# A helical minibinder against a bacterial DUF1876 protein

The starting design was a 94-residue minibinder that laid two helices across its target, a bacterial DUF1876 domain-containing protein. All structures and outcomes described here were computed from predicted interfaces rather than measured.

Target sequence: MTSTQRWTVDIDLYEDADHTHAEARLHTRDATDLRGKGAARRNPGDQNVPEIGDELAAARALYDLAHRLLKSAEIDVEQVTGEPAHLHS

Starting binder: SRPVQLFEKLLEIAFDGFEALEELSEATPRASEAYWKYNNEIMEIAEGFLAEALALGLSAEELERFYEETRARIEELLGEMRREVERVVAEDAH

The predicted pose of the binder on its target:
């Protein structure tokens, strides 16, 4: 019998006049609702390759989500030790 | 690698700054516009640091100096970003 825990990330994309935006939402069993956001210029430097903006926005949203997750871990460590923590990323 | 570690430090600084302005940035369309303009510029700078640091074969001393210069520029832009977002929100409140 293998015991595993599954986490998922949903990434939603939308555009406004100037940017493509992404929101990455982490789903865990603990119901923590962590979200990361990113954006990129719509068609950076070229009108004919729209998916570059999507990829940049999604990547930046994932960076933001990772940052927030690490901060959540630092807060949890601080609550156990009573001292500030800075976890190596 | 050291360039990647330094890039991660730049991201930590940038995202701490972005998080601090998140609620304010959503207050008006103009605040959101200012917020994402600076967000994009700062991300381009951080990503450009990594690309150049990986490509150029810098000495350890040159790499650390490049990091410090990049960090200072990002911190300057974060300050400009906060002031502009706050200014626009104050104007739009009246």

The binder's first helix ran along a target helix, setting F7, L11 and F15 against the target's Y63 and pairing acidic side chains with its K71, R68 and, on a strand, K37. The second helix rested W36 on the target's strands and brought N40, M43 and E47 to the target's R60. Each mutant was made from the best design so far, called the incumbent, and compared with it.

## The second helix

The first mutation was W to T at position 36, where the indole had lain against the target's H21, K37, G38 and A39. Judged against the incumbent, the mutant's predicted hold was looser. Threonine reached only the target's H19 and H21, and the binder's E12 lost its hydrogen bond to the target's H86. Glycine and alanine leave a shallow surface on a strand, which a broad ring probably covered better.

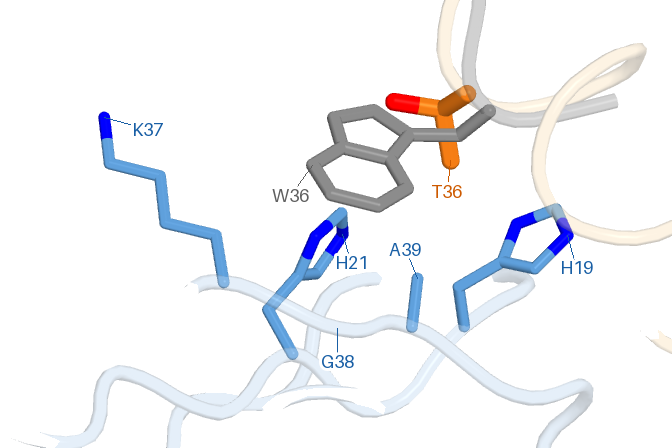
W to T at position 36, with the old side chain gray, the new one orange, and target residues H19, H21, K37, G38 and A39 blue. Throughout, dashed lines are the polar contacts of just the one model drawn; the description keeps to bonds found in a majority of the models.

E to Y at position 47 replaced a glutamate that had formed a salt bridge with the target's R60. The mutation was predicted to make binding far worse. No reliable bound arrangement emerged, so new contacts could not be described. Lost charge pairing, added bulk or both may have been responsible, and the starting design remained the incumbent.

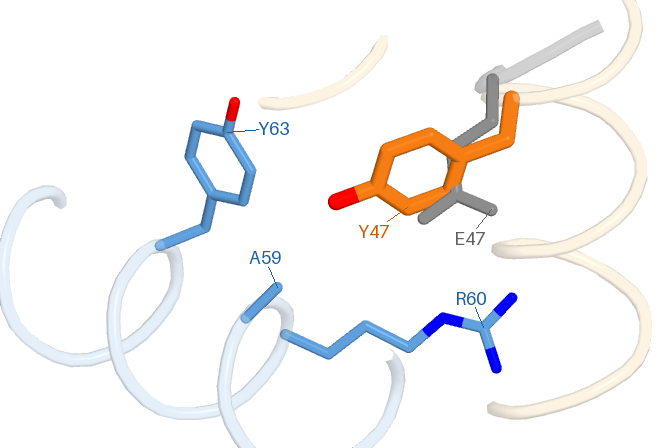
E to Y at position 47, with target residues A59, R60 and Y63.

## Along the target helix and neighboring strand

F to L at position 15 altered a first-helix residue that had nestled against the target's Y63, D64 and H67. Predicted binding moved upward, and the mutant became the incumbent. Leucine touched the same residues, so the contacts alone did not explain the gain. A smaller, more flexible hydrophobic group may have fitted more comfortably.

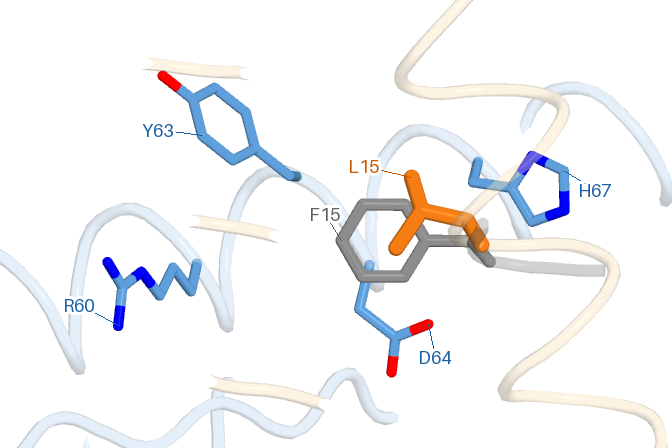
F to L at position 15, with target residues R60, Y63, D64 and H67.

E to D at position 44 shortened a second-helix acid that had paired with R41 on a target strand. With this mutation, affinity was expected to hold steady, and the incumbent stayed. Aspartate paired with the target's R60 instead, apparently an even exchange of arginine partners.

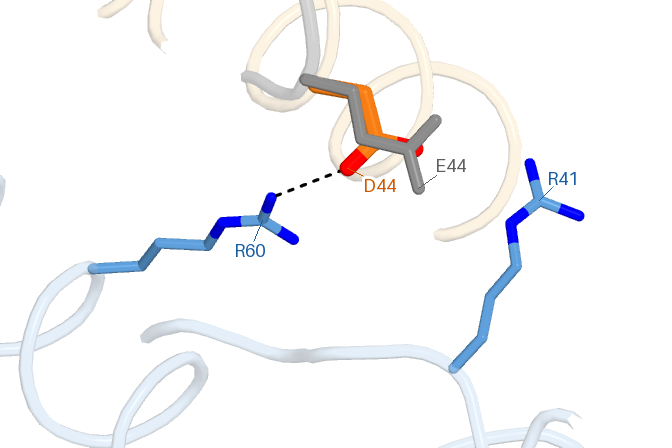
E to D at position 44, with target residues R41 and R60.

E to W at position 22, in the first helix, replaced the salt-bridge partner of the target's R68. The prediction flagged this mutant as probably looser than the incumbent. Tryptophan leaned on the target's K37, while the binder's N40 gained contact with target R41 and its E19 lost a salt bridge to target K71. The new packing seemingly could not make up for removing an acid from these basic surroundings.

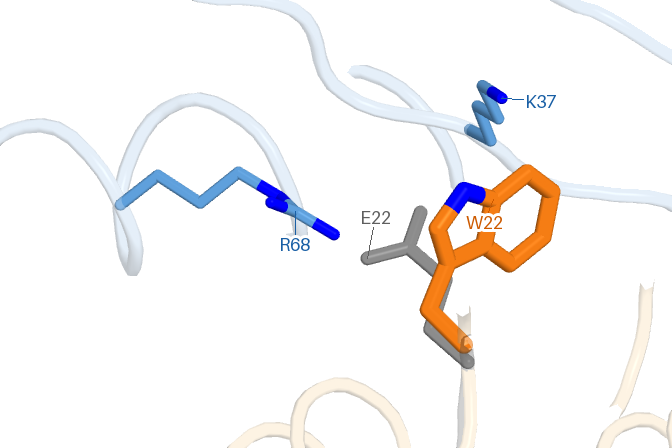
E to W at position 22, with target residues K37 and R68.

E to D at position 22 shortened that same partner of the target's R68. The mutant showed essentially unchanged computed binding and was not kept. Aspartate bridged to both K37 and R68 of the target, and K37 also gained a hydrogen bond from the binder's S25 and packing from its Y35. Keeping the charge appeared to matter more than adding contacts.

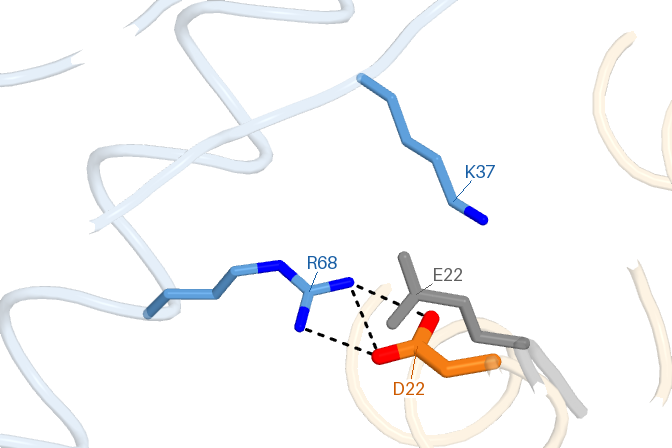
E to D at position 22, with target residues K37 and R68.

## The face and far end of the first helix

L to H at position 15 put a polar ring where leucine had met the target's Y63, D64 and H67. Beside the incumbent, the mutant had a looser modelled grip. Histidine retained those neighbors and added a hydrogen bond to D64, which perhaps did not repay the cost of withdrawing a polar group from water.

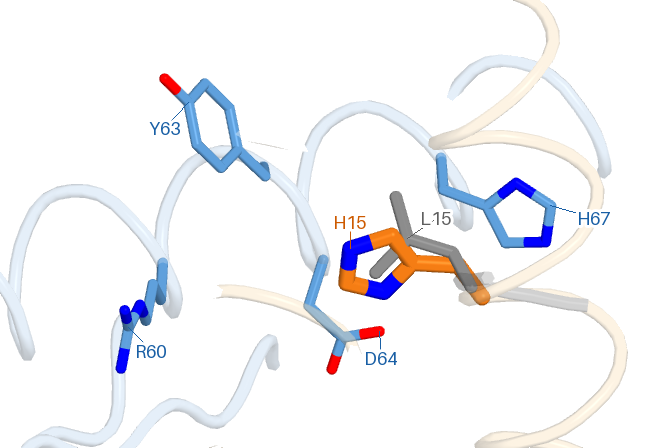
L to H at position 15, with target residues R60, Y63, D64 and H67.

E to V at position 26 replaced an acid paired with the target's K37. The mutant was predicted to bind no differently and was set aside. Valine made no lasting contact with the target, suggesting that the salt bridge had contributed little, as is common for ion pairs exposed to water.

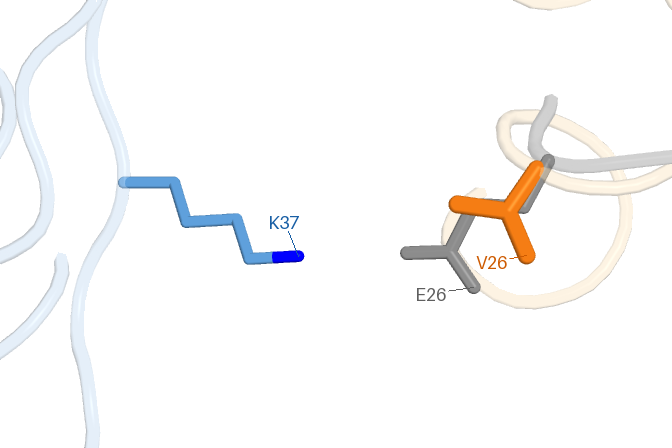
E to V at position 26, with target residue K37.

E to D at position 12 shortened a side chain that, in the incumbent, had rested on and hydrogen-bonded to H88 near the target's C terminus. Computed binding moved in neither direction, and glutamate stayed. Aspartate made both kinds of contact with the target's H67 as well as H88, but the wider engagement brought no evident benefit.

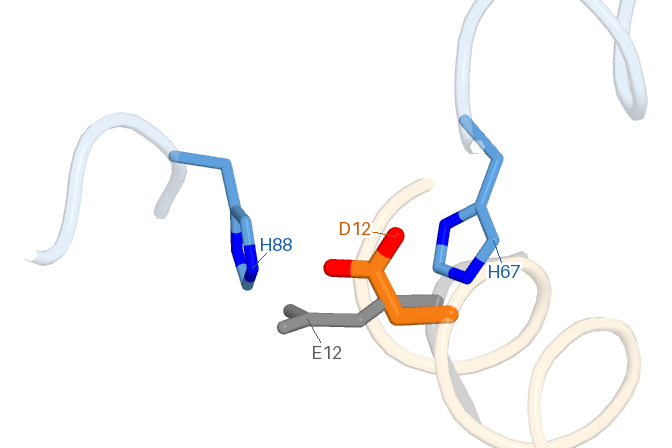
E to D at position 12, with target residues H67 and H88.

L to V at position 15 exchanged the leucine lying against the target's Y63, D64 and H67 for a shorter, beta-branched residue. With valine there, affinity was expected to fall sharply. It still touched D64 and H67 but no longer reached Y63. Hydrophobic character alone was apparently insufficient without the length to span the site.

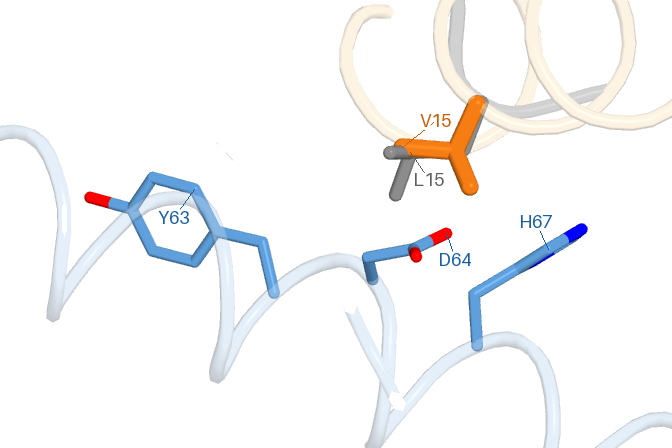
L to V at position 15, with target residues Y63, D64 and H67.

A to R at position 27 introduced a long, positive side chain where alanine had made no consistent target contact. The prediction marked it as probably indistinguishable from the incumbent, which was retained. Arginine found no steady partner either, so the position presumably lay outside the working interface.

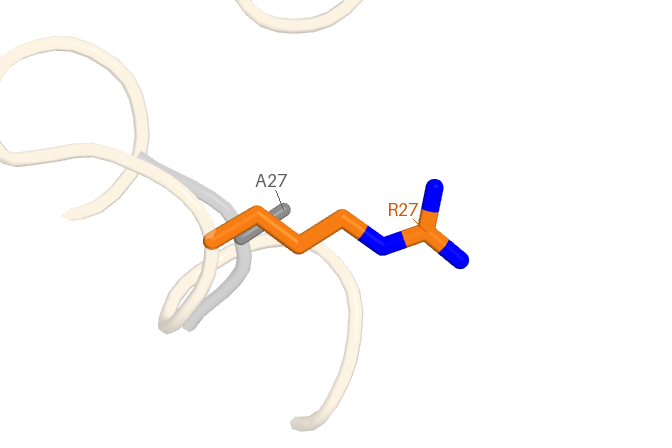
A to R at position 27, with no target residue near enough to be drawn.

## The target helix from R60 to K71

E to Y at position 47 was tried again, now alongside the binder's L15, once more replacing the acid paired with the target's R60. The mutant showed greatly reduced predicted binding. Again the binder could not be placed with confidence, which suggested that the difficulty did not depend on whether position 15 held phenylalanine or leucine.

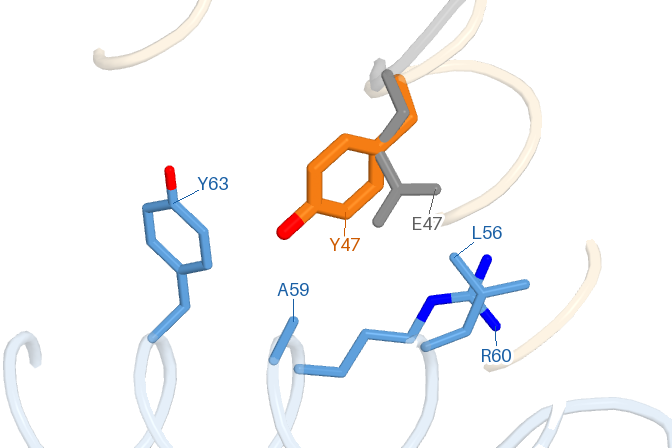
E to Y at position 47, with target residues L56, A59, R60 and Y63.

M to E at position 43 placed a charge where methionine had packed against the target's R60 and Y63. Relative to the incumbent, the predicted hold was weaker. Glutamate touched R60 without forming a salt bridge, and both it and the binder's L15 were out of contact with Y63. Methionine probably helped to complete a nonpolar cluster around that tyrosine.

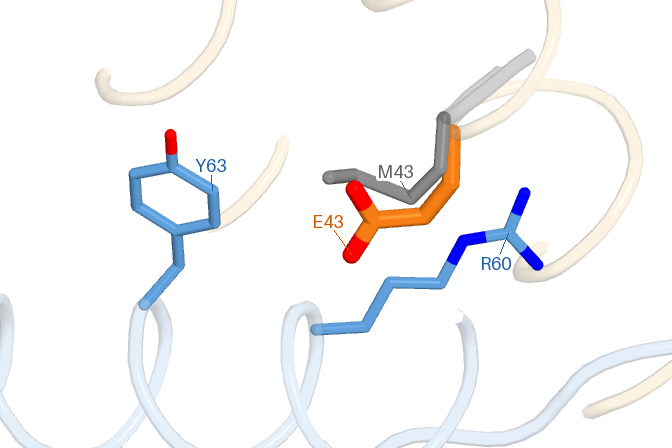
M to E at position 43, with target residues R60 and Y63.

E to S at position 19 trimmed a first-helix residue that had lain along the target's R68 and paired with its K71. The mutation left modelled binding about the same and was not carried forward. Serine only grazed the target's H67 and R68. The salt bridge may have been dispensable because the binder's D16 also paired with K71.

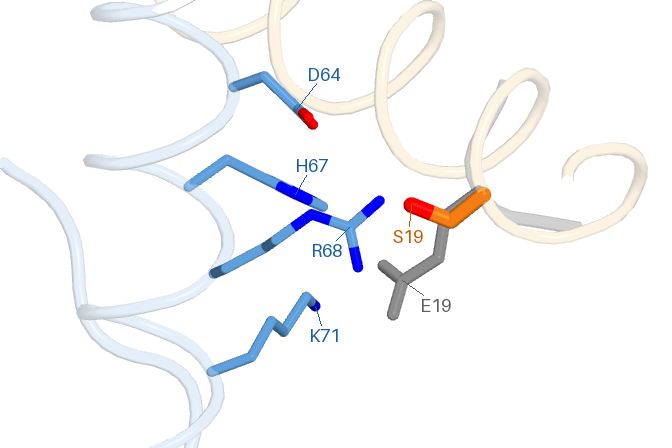
E to S at position 19, with target residues D64, H67, R68 and K71.

## Between the target's strands and helix

N to I at position 40 replaced a second-helix amide that had hydrogen-bonded to the target's R60. Predicted binding shifted upward, and this mutant, which also carried L15, became the incumbent. Isoleucine settled against H19, A39, A40 and R41 on the target's strands. It probably extended the nonpolar cover provided by the binder's W36, one turn away, by enough to outweigh the lost hydrogen bond.

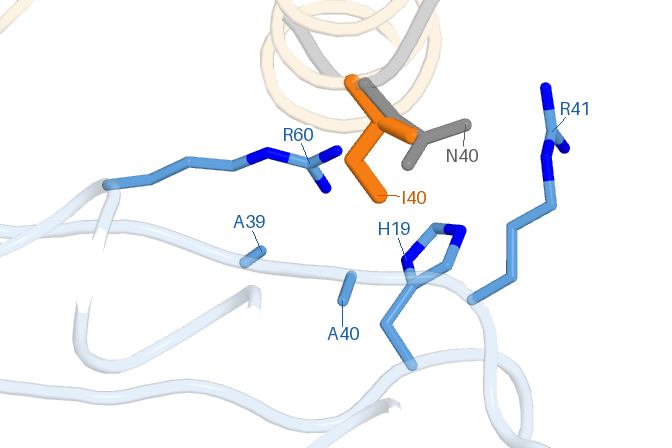
N to I at position 40, with target residues H19, A39, A40, R41 and R60.

L to D at position 15 brought an acid into leucine's place among the target's Y63, D64 and H67. In a binder carrying it, affinity was expected to fall. Aspartate touched D64 and H67 and hydrogen-bonded to the histidine, but neither it nor the binder's M43 reached Y63. Repulsion from the nearby D64 and lost packing on the tyrosine were both plausible causes.

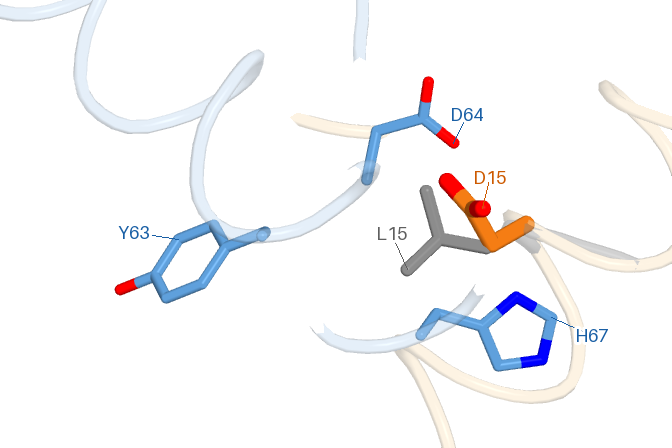
L to D at position 15, with target residues Y63, D64 and H67.

E to W at position 44 substituted a large aromatic ring for the acid paired with the target's R41. The computation flagged the mutant as probably looser than the incumbent. Tryptophan merely brushed the target's R60, and the binder's I40 lost contact with R41. Since aspartate had been tolerated, this position near two arginines seemed to prefer a negative charge, although bulk may also have interfered.

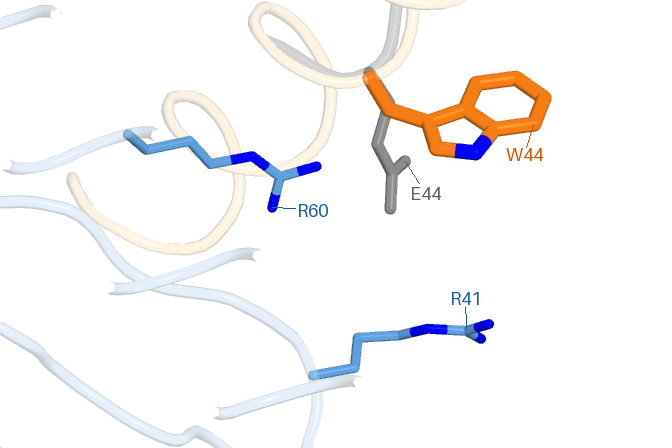
E to W at position 44, with target residues R41 and R60.

## What the target wanted from a binder

The best design in the series carried F to L at position 15 and N to I at position 40. Its predicted binding was far better than that of the start, and its interface was modelled with confidence.

Final binder: SRPVQLFEKLLEIALDGFEALEELSEATPRASEAYWKYNIEIMEIAEGFLAEALALGLSAEELERFYEETRARIEELLGEMRREVERVVAEDAH

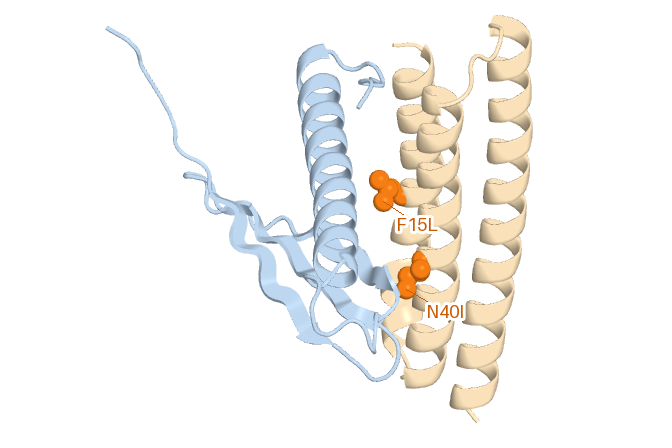
The whole final complex, with the target pale blue, the binder pale orange and the side chains that differ from the start shown as orange spheres.

The predictions favored nonpolar cover on two patches of the target. On its helix, around Y63, they preferred leucine at binder position 15 and methionine at 43, alongside the untested F7 and L11. Position 15 was exacting, with phenylalanine, histidine, aspartate and especially valine all ranking below leucine. On the target's strands, they favored a broad aromatic ring at binder position 36 and a branched hydrophobic residue at 40.

The predictions also favored acids at binder positions 22, 44 and 47, facing the target's R68, R41 and R60. Either acid served at 22 and 44, though the only uncharged replacements tried at these three sites were bulky aromatics. Binder positions 12, 19, 26 and 27 tolerated the mutations tested. The changes to avoid, on this computed evidence, were shrinking the binder's W36, putting short or polar side chains against the target's Y63, and trading the arginine-facing acids for large rings, above all at position 47.